Mutational analysis of an antibody Fv against a bacterial DUF1493 family protein

The starting design was an antibody Fv modelled against a bacterial protein of the DUF1493 family, possibly a single domain of it. All structures and outcomes here were predicted by computation, and real binding may differ.

Target sequence: MDIDATVHGLIEKHFWKMDNDTSLSDGDHVVLPEDMNSFLNDYSESLNVYIESFNFRRYFPNTGIWVLPNAILPEYLKTDHHKPEPLTVQMFIESAKAGRWLYD

Starting design: VH: EVQLLESGGGVVQPGGSLRLSCAASGFTFSDYAMNWVRQAPGRGLEWVSAIRAVYGKTYYADSVKGRFTISRDNSKNTLYLQMNSLRAEDTAVYYCAKDNPFFTGYYGKSPMDYWGQGTLVTVSS VL: DIVMTQSPLSLPVTPGEPASISCRSSQSVRNFFGPPTSDWYLQKPGQSPQLLIYLNFIRASGVPDRFSGSGSGTDFTLKISRVEAEDVGVYYCMQKLNLKATFGQGTRLEIK

Modelled complex:
């Protein structure tokens, strides 16, 4: 199995063509978070990668629901205040080679 | 005021084709994902297809994949559904519905807050 | 794909009494950005569907506060504290994942 080619094929299937150093979470090629869900499931299944440690909000911080105060929202809807950490195609390639998510 | 007006429904034989339109007004059409939802006579709601605002990415229910094509023309504020190879089970009222992303994006579960009145498609011999 | 299963499918209610509708989703795909949530729609006789509740518990604009919703895991509930004649219609739960939506079968609420 050519891991690099398979990861790039999944990226093109769910998003568009990207280079290894392209970030999905910041910069000029930011993807929508709901599209990440289908990509991560496909990636884990297709490449047999254990991704239990993947922290979604590290890369896609919540921006909140503008019509409601944070205090009344459940935790999964509360606003995050950190900047998105970069999430590159190379990180997916390296994690697939290792068989587990490497960036916790 | 948000308004959605479907048109293009009618009677067609099995194997035939129809194209539905949904004229949108009262919001910036190009900013919002749009849906088609259908309802067979006496039955419940069934989601059919969606198209995203950004990049025009499309999604289909398995029951219509390969036969239906969703598209949009942002310059005309119009959503389309091209239906090919129609079957009796496609007989339904077809609604267009607008998504409403209540926050700036990233919890990807937007409700369908505005719906059109529907247009009837009947597939019979 | 997600399957949404509603209970009951038929709900006759005396005016002024409470009503409760349950919905359960299947767990066929992992959701990385948070727990599953449900939206609720009402279709009154002869009308298009209208949004009632989204994200389990947030009422849509103009929806009376006798309507409330909750969710825990894959189980979701819509409650009407005191049913009125205008509440007659079919109630649907809905879950959306990756822009794919799945509706429950519907619960027909009727005045008995």
């Amino acid at each position: 199995m050519d891991i690099d080619a398979t990861v790039h094929g999944l990226i093109e299937k769910h998003f568009w063509k990207m280079d290894n150093d392209t970030s999905l979470s910041d910069g000029d090629h930011v993807v929508l978070p709901e599209d990440m869900n289908s990509f991560l499931n496909d990636y884990s299944e297709s490449l047999n990668v254990y991704i239990e440690s993947f922290n979604f909000r590290r890369y896609f911080p919540n921006t909140g629901i503008w019509v409601l105060p944070n205090a009344i929202l459940p935790e999964y809807l509360k606003t995050d205040h950190h900047k998105p950490e970069p999430l590159t195609v190379q990180m997916f390639i390296e994690s697939a080679k290792a068989g587990r998510w490497l960036y916790d | 005021e948000v308004q959605l007006l479907e048109s293009g429904g009618g009677v067609v034989q099995p194997g035939g084709s129809l194209r539905l339109s949904c004229a949108a007004s009262g919001f910036t059409f190009s900013d919002y994902a749009m849906n088609w939802v259908r309802q067979a006579p006496g039955r419940g709601l069934e989601w059919v297809s969606a198209i995203r605002a950004v990049y025009g990415k499309t999604y289909y229910a398995d029951s219509v994949k390969g036969r239906f094509t969703i598209s949009r023309d942002n310059s005309k504020n119009t959503l389309y559904l091209q239906m090919n190879s129609l079957r009796a089970e496609d007989t339904a009222v077809y609604y267009c519905a607008k998504d409403n992303p209540f926050f700036t994006g990233y919890y990807g579960k937007s409700p369908m807050d505005y719906w059109g009145q529907g247009t009837l498609v009947t597939v019979s011999s | 794909d997600i399957v949404m299963t509603q209970s009951p499918l038929s709900l006759p209610v005396t005016p002024g009494e409470p009503a409760s509708i349950s919905c359960r989703s299947s767990q066929s795909v992992r959701n990385f950005f948070g727990p599953p949530t449900s939206d609720w729609y009402l279709q009154k006789p002869g009308q298009s569907p209208q949004l009632l509740i989204y994200l389990n518990f947030i009422r849509a604009s103009g929806v009376p506060d006798r309507f409330s919703g909750s969710g825990s895991g894959t189980d979701f509930t819509l409650k009407i504290s005191r049913v009125e004649a205008e509440d007659v219609g079919v109630y649907y739960c809905m879950q959306k994942l990756n822009l794919k939506a799945t509706f429950g079968q519907g619960t027909r609420l009727e005045i008995k």

Residues are numbered sequentially along each chain, and the antibody's are marked heavy or light. CDR-L1 lay along the target helix bearing Asn37 and Asn41, with light Arg30 forming a salt bridge to target Glu52 and light Phe32 resting against target Leu40, Ile51 and Phe56. CDR-L2 and heavy Tyr107 met a largely hydrophobic patch around target Leu77, while CDR-H2 faced the acidic target residues Glu34 and Asp35. Each variant was compared with its parent, the best design up to that point.

1. Mutating light Pro36 to Asp left predicted binding essentially unchanged. Neither residue made steady contact with the target from this CDR-L1 position, which may explain why the charge was tolerated. The starting design remained the parent.

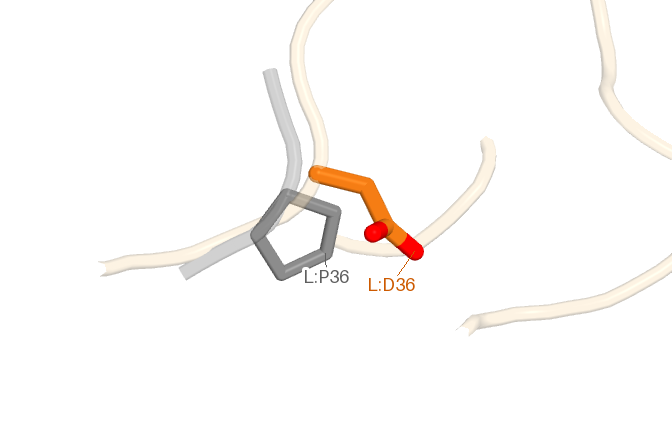
Light Pro36 to Asp, with the old side chain gray and the new one orange; target residues, blue in the close-ups, are too distant to appear here. The close-ups each come from a single predicted structure, whose polar contacts are dashed; the text counts only contacts that most of the models share.

2. The variant combining heavy Tyr106 to Arg with light Phe33 to His, Gly34 to Leu and Thr37 to Leu was expected to be a stronger binder, and became the parent. Light His33 kept the ring contact with target Phe56 and traded packing on target Glu34 and Asn37 for a hydrogen bond to target Asn62. Light Leu34 added a contact with target Tyr76, which light Leu37 touched as threonine had. Heavy Arg106 had no steady partner. The hydrogen bond and the extra nonpolar cover on the tyrosine plausibly helped, although no mutation was tested alone.

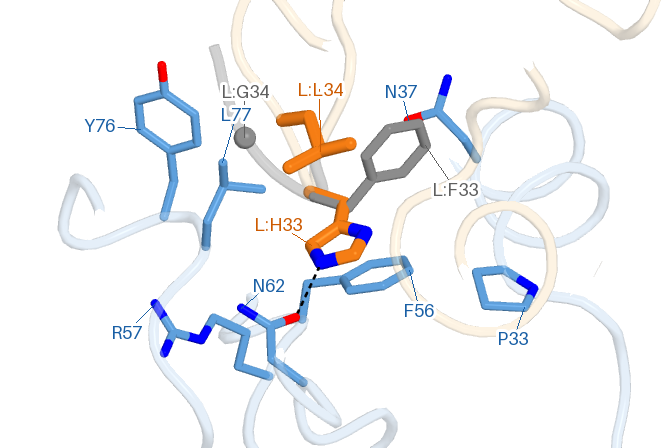
Light Phe33 to His and Gly34 to Leu near target Phe56, Asn62 and Tyr76.

3. Heavy Arg52 to Val, heavy Tyr107 to Ile and light Ile58 to Arg together gave what was expected to be a weaker binder. Valine lost the salt bridges to target Glu34 and Asp35, though heavy Lys57 picked up the latter. Heavy Ile107 and light Arg58 both reached target Trp66 but left target Ile65, and the arginine also left target Leu68. Removing charge from an acidic site and adding it beside a hydrophobic one may both have been costly. The parent was kept.

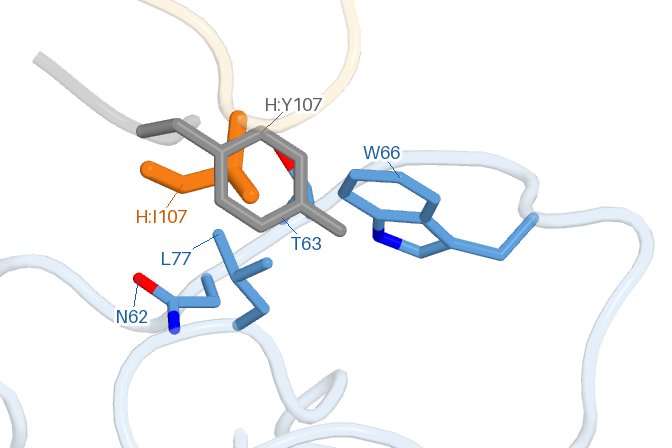
Heavy Tyr107 to Ile near target Asn62, Trp66 and Leu77, with the old binder laid onto the new pose.

4. With light Arg30 mutated to Met, the design was expected to be a much weaker binder and was discarded. The arginine had paired with target Glu52 while its backbone hydrogen-bonded to target Asn37 and Asn41. The variant could not be placed reliably on the target, suggesting that the salt bridge, which methionine cannot form, helped to anchor CDR-L1.

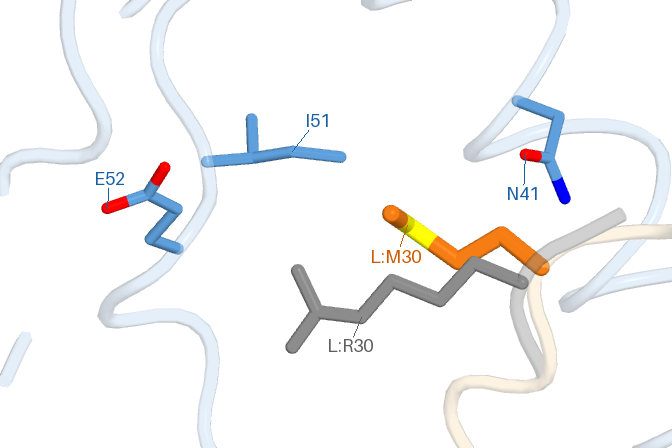
Light Arg30 to Met beside target Asn41, Ile51 and Glu52.

5. Predicted binding hardly moved when heavy Phe103 to Val and Ser110 to Asp were combined with light Val29 to Gln, so the parent stood. Both CDR-H3 positions were at most marginal contacts before and after, and light Gln29 packed against target Asn41 as valine had.

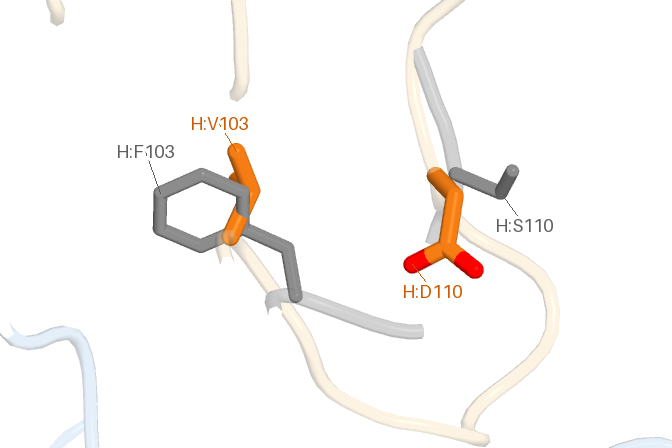
Heavy Phe103 to Val and Ser110 to Asp, with the old binder laid onto the new pose and no target residue near enough to draw.

6. A variant carrying heavy Phe102 to Leu, Thr104 to Gly and Ser110 to Gly was expected to be a stronger binder and replaced the parent. Heavy Leu102 reached target Ile65, whereas phenylalanine had made no steady contact. The unmutated heavy Phe103 now packed on target Asn62 and Gly64, with a backbone hydrogen bond to target Thr63. The glycines, which replaced residues that only grazed target Glu34, may have freed CDR-H3 to settle against this loop, but their share could not be separated from the leucine's.

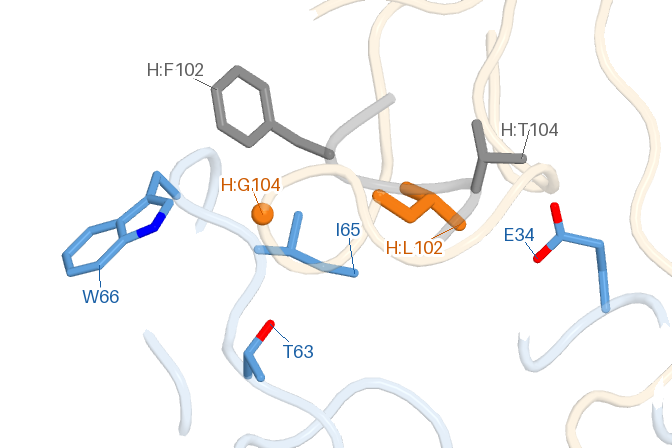
Heavy Phe102 to Leu and Thr104 to Gly near target Glu34, Thr63 and Ile65.

7. Light Phe32 to Leu was expected to yield a far weaker binder and was not retained. The ring had sat among target Leu40, Ile51 and Phe56, with the backbone hydrogen-bonded to target Asn37. No dependable binding geometry emerged for leucine, so this pocket probably needed the size and flat face of an aromatic ring as well as its hydrophobicity.

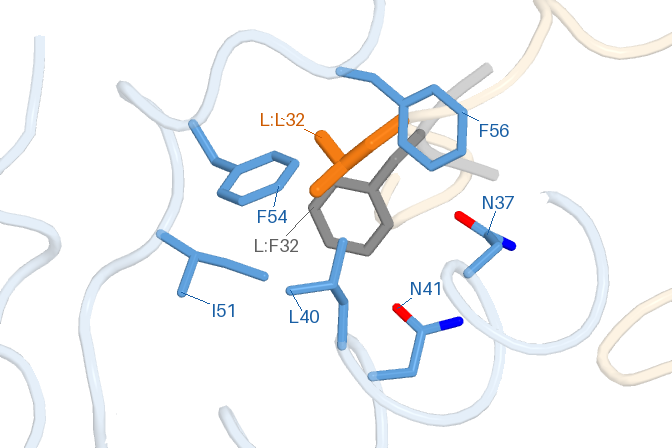
Light Phe32 to Leu among target Leu40, Ile51, Phe54 and Phe56.

8. Mutation of light Leu99 to Gly, in CDR-L3, was expected to produce a stronger binder, which became the parent. Leucine had pressed against target Glu34, which glycine only brushed. Heavy Tyr59 gained packing and a hydrogen bond with that glutamate, and heavy Tyr107 reached target Phe60. Removing a nonpolar side chain from beside the carboxylate apparently made room for a polar partner.

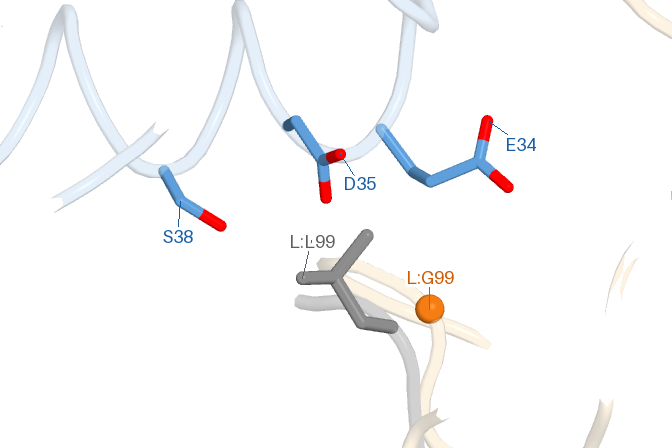
Light Leu99 to Gly beside target Glu34, Asp35 and Ser38.

9. Heavy Val54 to Leu and Phe103 to Gly, together with light Arg30 to Lys and Pro35 to Glu, were expected to make a much weaker binder. The pose shifted. Heavy Gly103 lost the contacts along the target loop from Asn62 to Ile65, and heavy Leu54 left target Leu32. Light Lys30, though still positive, no longer paired with target Glu52, while light Glu35 stayed on target Tyr76. No single loss could be blamed, and the parent was unchanged.

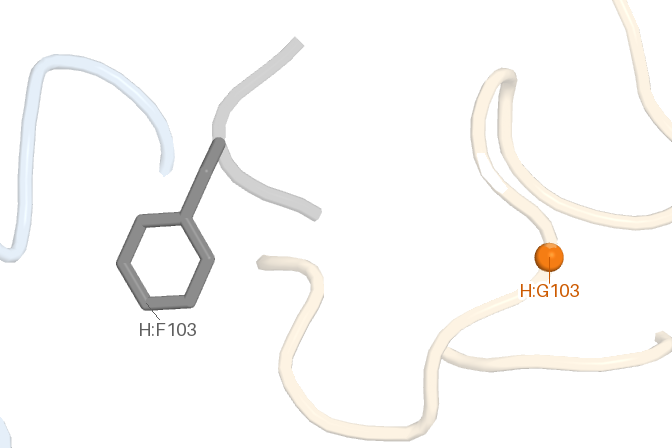
Heavy Phe103 to Gly, with the old binder laid onto the new pose and no target residue within drawing range.

10. The light Phe57 to Ser variant was expected to be a weaker binder and was dropped. This CDR-L2 ring had covered target Pro74 and Leu77, a nonpolar surface that the small, polar serine was presumably unable to bury. Heavy Tyr107 also lost target Phe60.

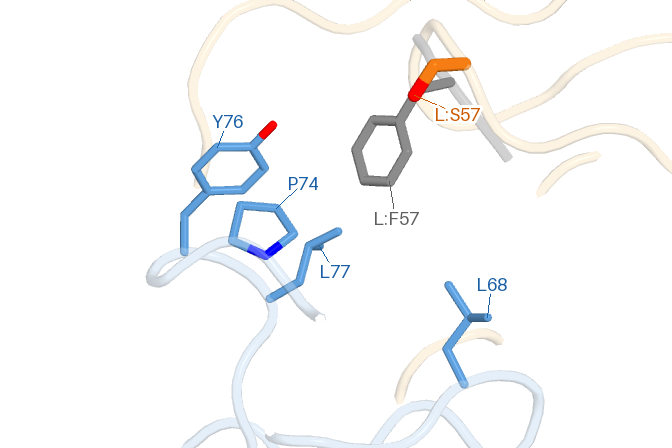
Light Phe57 to Ser near target Leu68, Pro74 and Leu77.

11. Combining heavy Lys57 to Ala, heavy Tyr59 to Ser and light Leu97 to Phe was also expected to give a weaker binder. Alanine lost the salt bridge to target Asp35, and serine lost the hydrogen bonds to target Glu34 and Asp35. Heavy Arg52 took over the aspartate, seemingly without compensating in full. Light residue 97 only skimmed target Asn37 in either form, making the heavy mutations the likelier cause. None was carried forward.

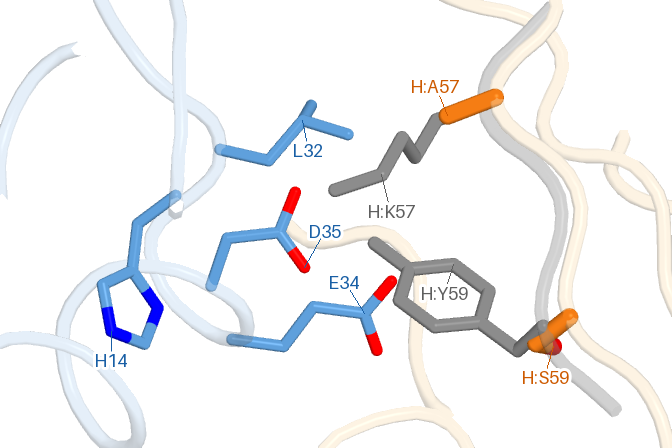
Heavy Lys57 to Ala and Tyr59 to Ser near target Leu32, Glu34 and Asp35.

12. A far weaker binder was expected from light Leu55 to Asn, and the parent was retained. Leucine had packed on target Leu77, which the similarly sized but polar asparagine scarcely reached. Heavy Phe103 also lost its hold on target Asn62, Thr63 and Gly64, hinting that the leucine supported the neighbouring CDR-H3 contacts.

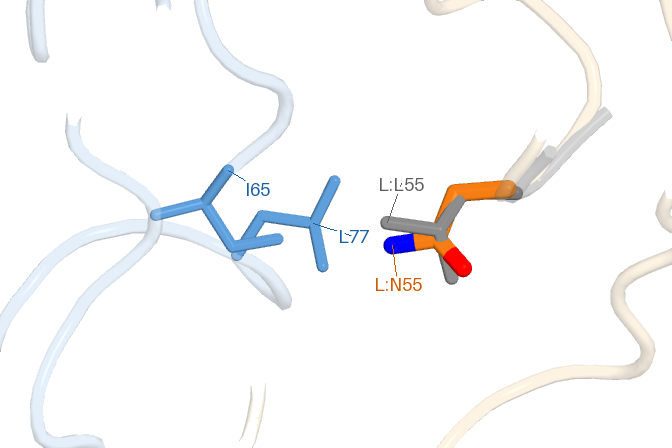
Light Leu55 to Asn beside target Ile65 and Leu77.

13. Heavy Val54 to Ile was expected to give a binder of about equal strength and was not adopted. Both β-branched side chains packed on target Leu32, and the extra carbon found no new partner.

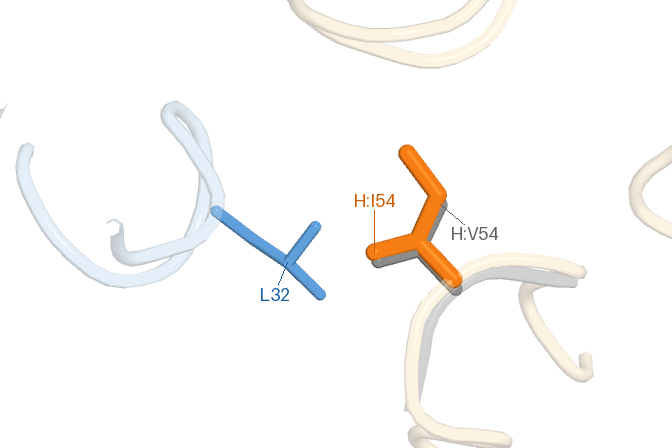
Heavy Val54 to Ile against target Leu32.

14. The variant with heavy Tyr55 to Phe, heavy Phe103 to Met and light Asn98 to Leu was expected to be a much weaker binder and was set aside. Heavy Phe55 kept its packing but lacked the hydroxyl that had bonded to the backbone of target Val30. Heavy Met103 retained the backbone bond to target Thr63 but lost target Gly64 and Leu77. Light Leu98 could not hydrogen-bond to target Asn37, and light Arg30 also lost its backbone bond there, although light Asn31 gained a bond to that residue. These losses may have added up, but none was isolated.

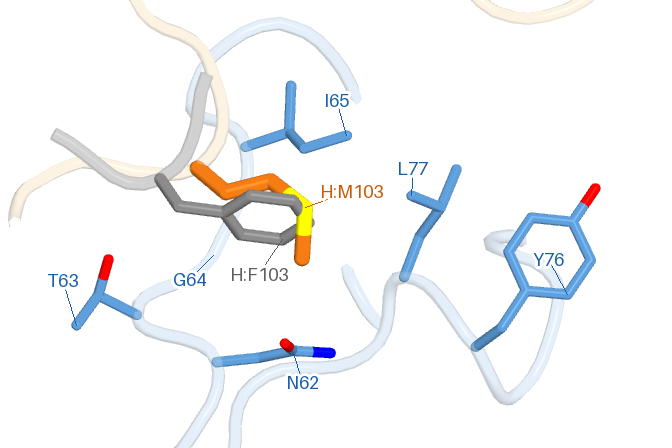
Heavy Phe103 to Met near target Asn62, Thr63, Gly64, Ile65 and Leu77.

The best design overall was variant 8, which had a confidently modelled interface and was expected to be a far stronger binder than the start. It carried heavy Leu102, Gly104, Arg106 and Gly110, and light His33, Leu34, Leu37 and Gly99.

Final design: VH: EVQLLESGGGVVQPGGSLRLSCAASGFTFSDYAMNWVRQAPGRGLEWVSAIRAVYGKTYYADSVKGRFTISRDNSKNTLYLQMNSLRAEDTAVYYCAKDNPLFGGRYGKGPMDYWGQGTLVTVSS VL: DIVMTQSPLSLPVTPGEPASISCRSSQSVRNFHLPPLSDWYLQKPGQSPQLLIYLNFIRASGVPDRFSGSGSGTDFTLKISRVEAEDVGVYYCMQKLNGKATFGQGTRLEIK

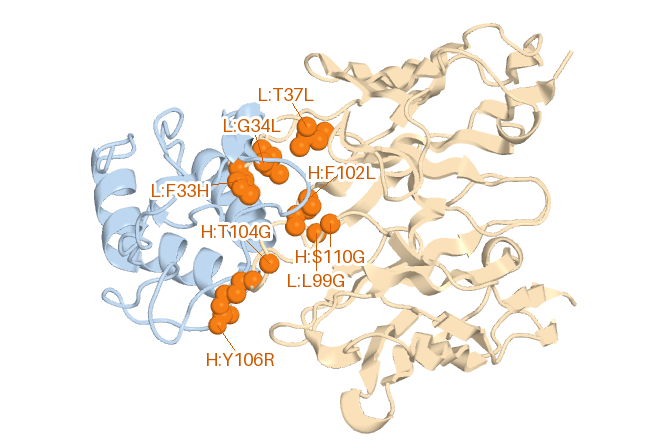
The final complex, with the target pale blue, the binder pale orange and side chains that differ from the start as orange spheres.

Against this target, the predictions favored arginine at light 30 for target Glu52, an aromatic ring at light 32 for the pocket around target Phe56, and hydrophobic side chains at light 55 and 57 over target Leu77 and Pro74. They also favored a small residue at light 99, leaving target Glu34 and Asp35 to polar partners. Evidence from combined mutations pointed to heavy Arg52, Lys57 and Tyr59 as those partners, to light His33 for target Asn62, to leucines against target Tyr76, and to a flexible CDR-H3 presenting heavy Phe103 to the target loop around Thr63. The changes they disfavored were removing charged or hydrogen-bonding partners from the acidic sites, shrinking the engaged aromatic rings, and placing polar side chains on the hydrophobic patch.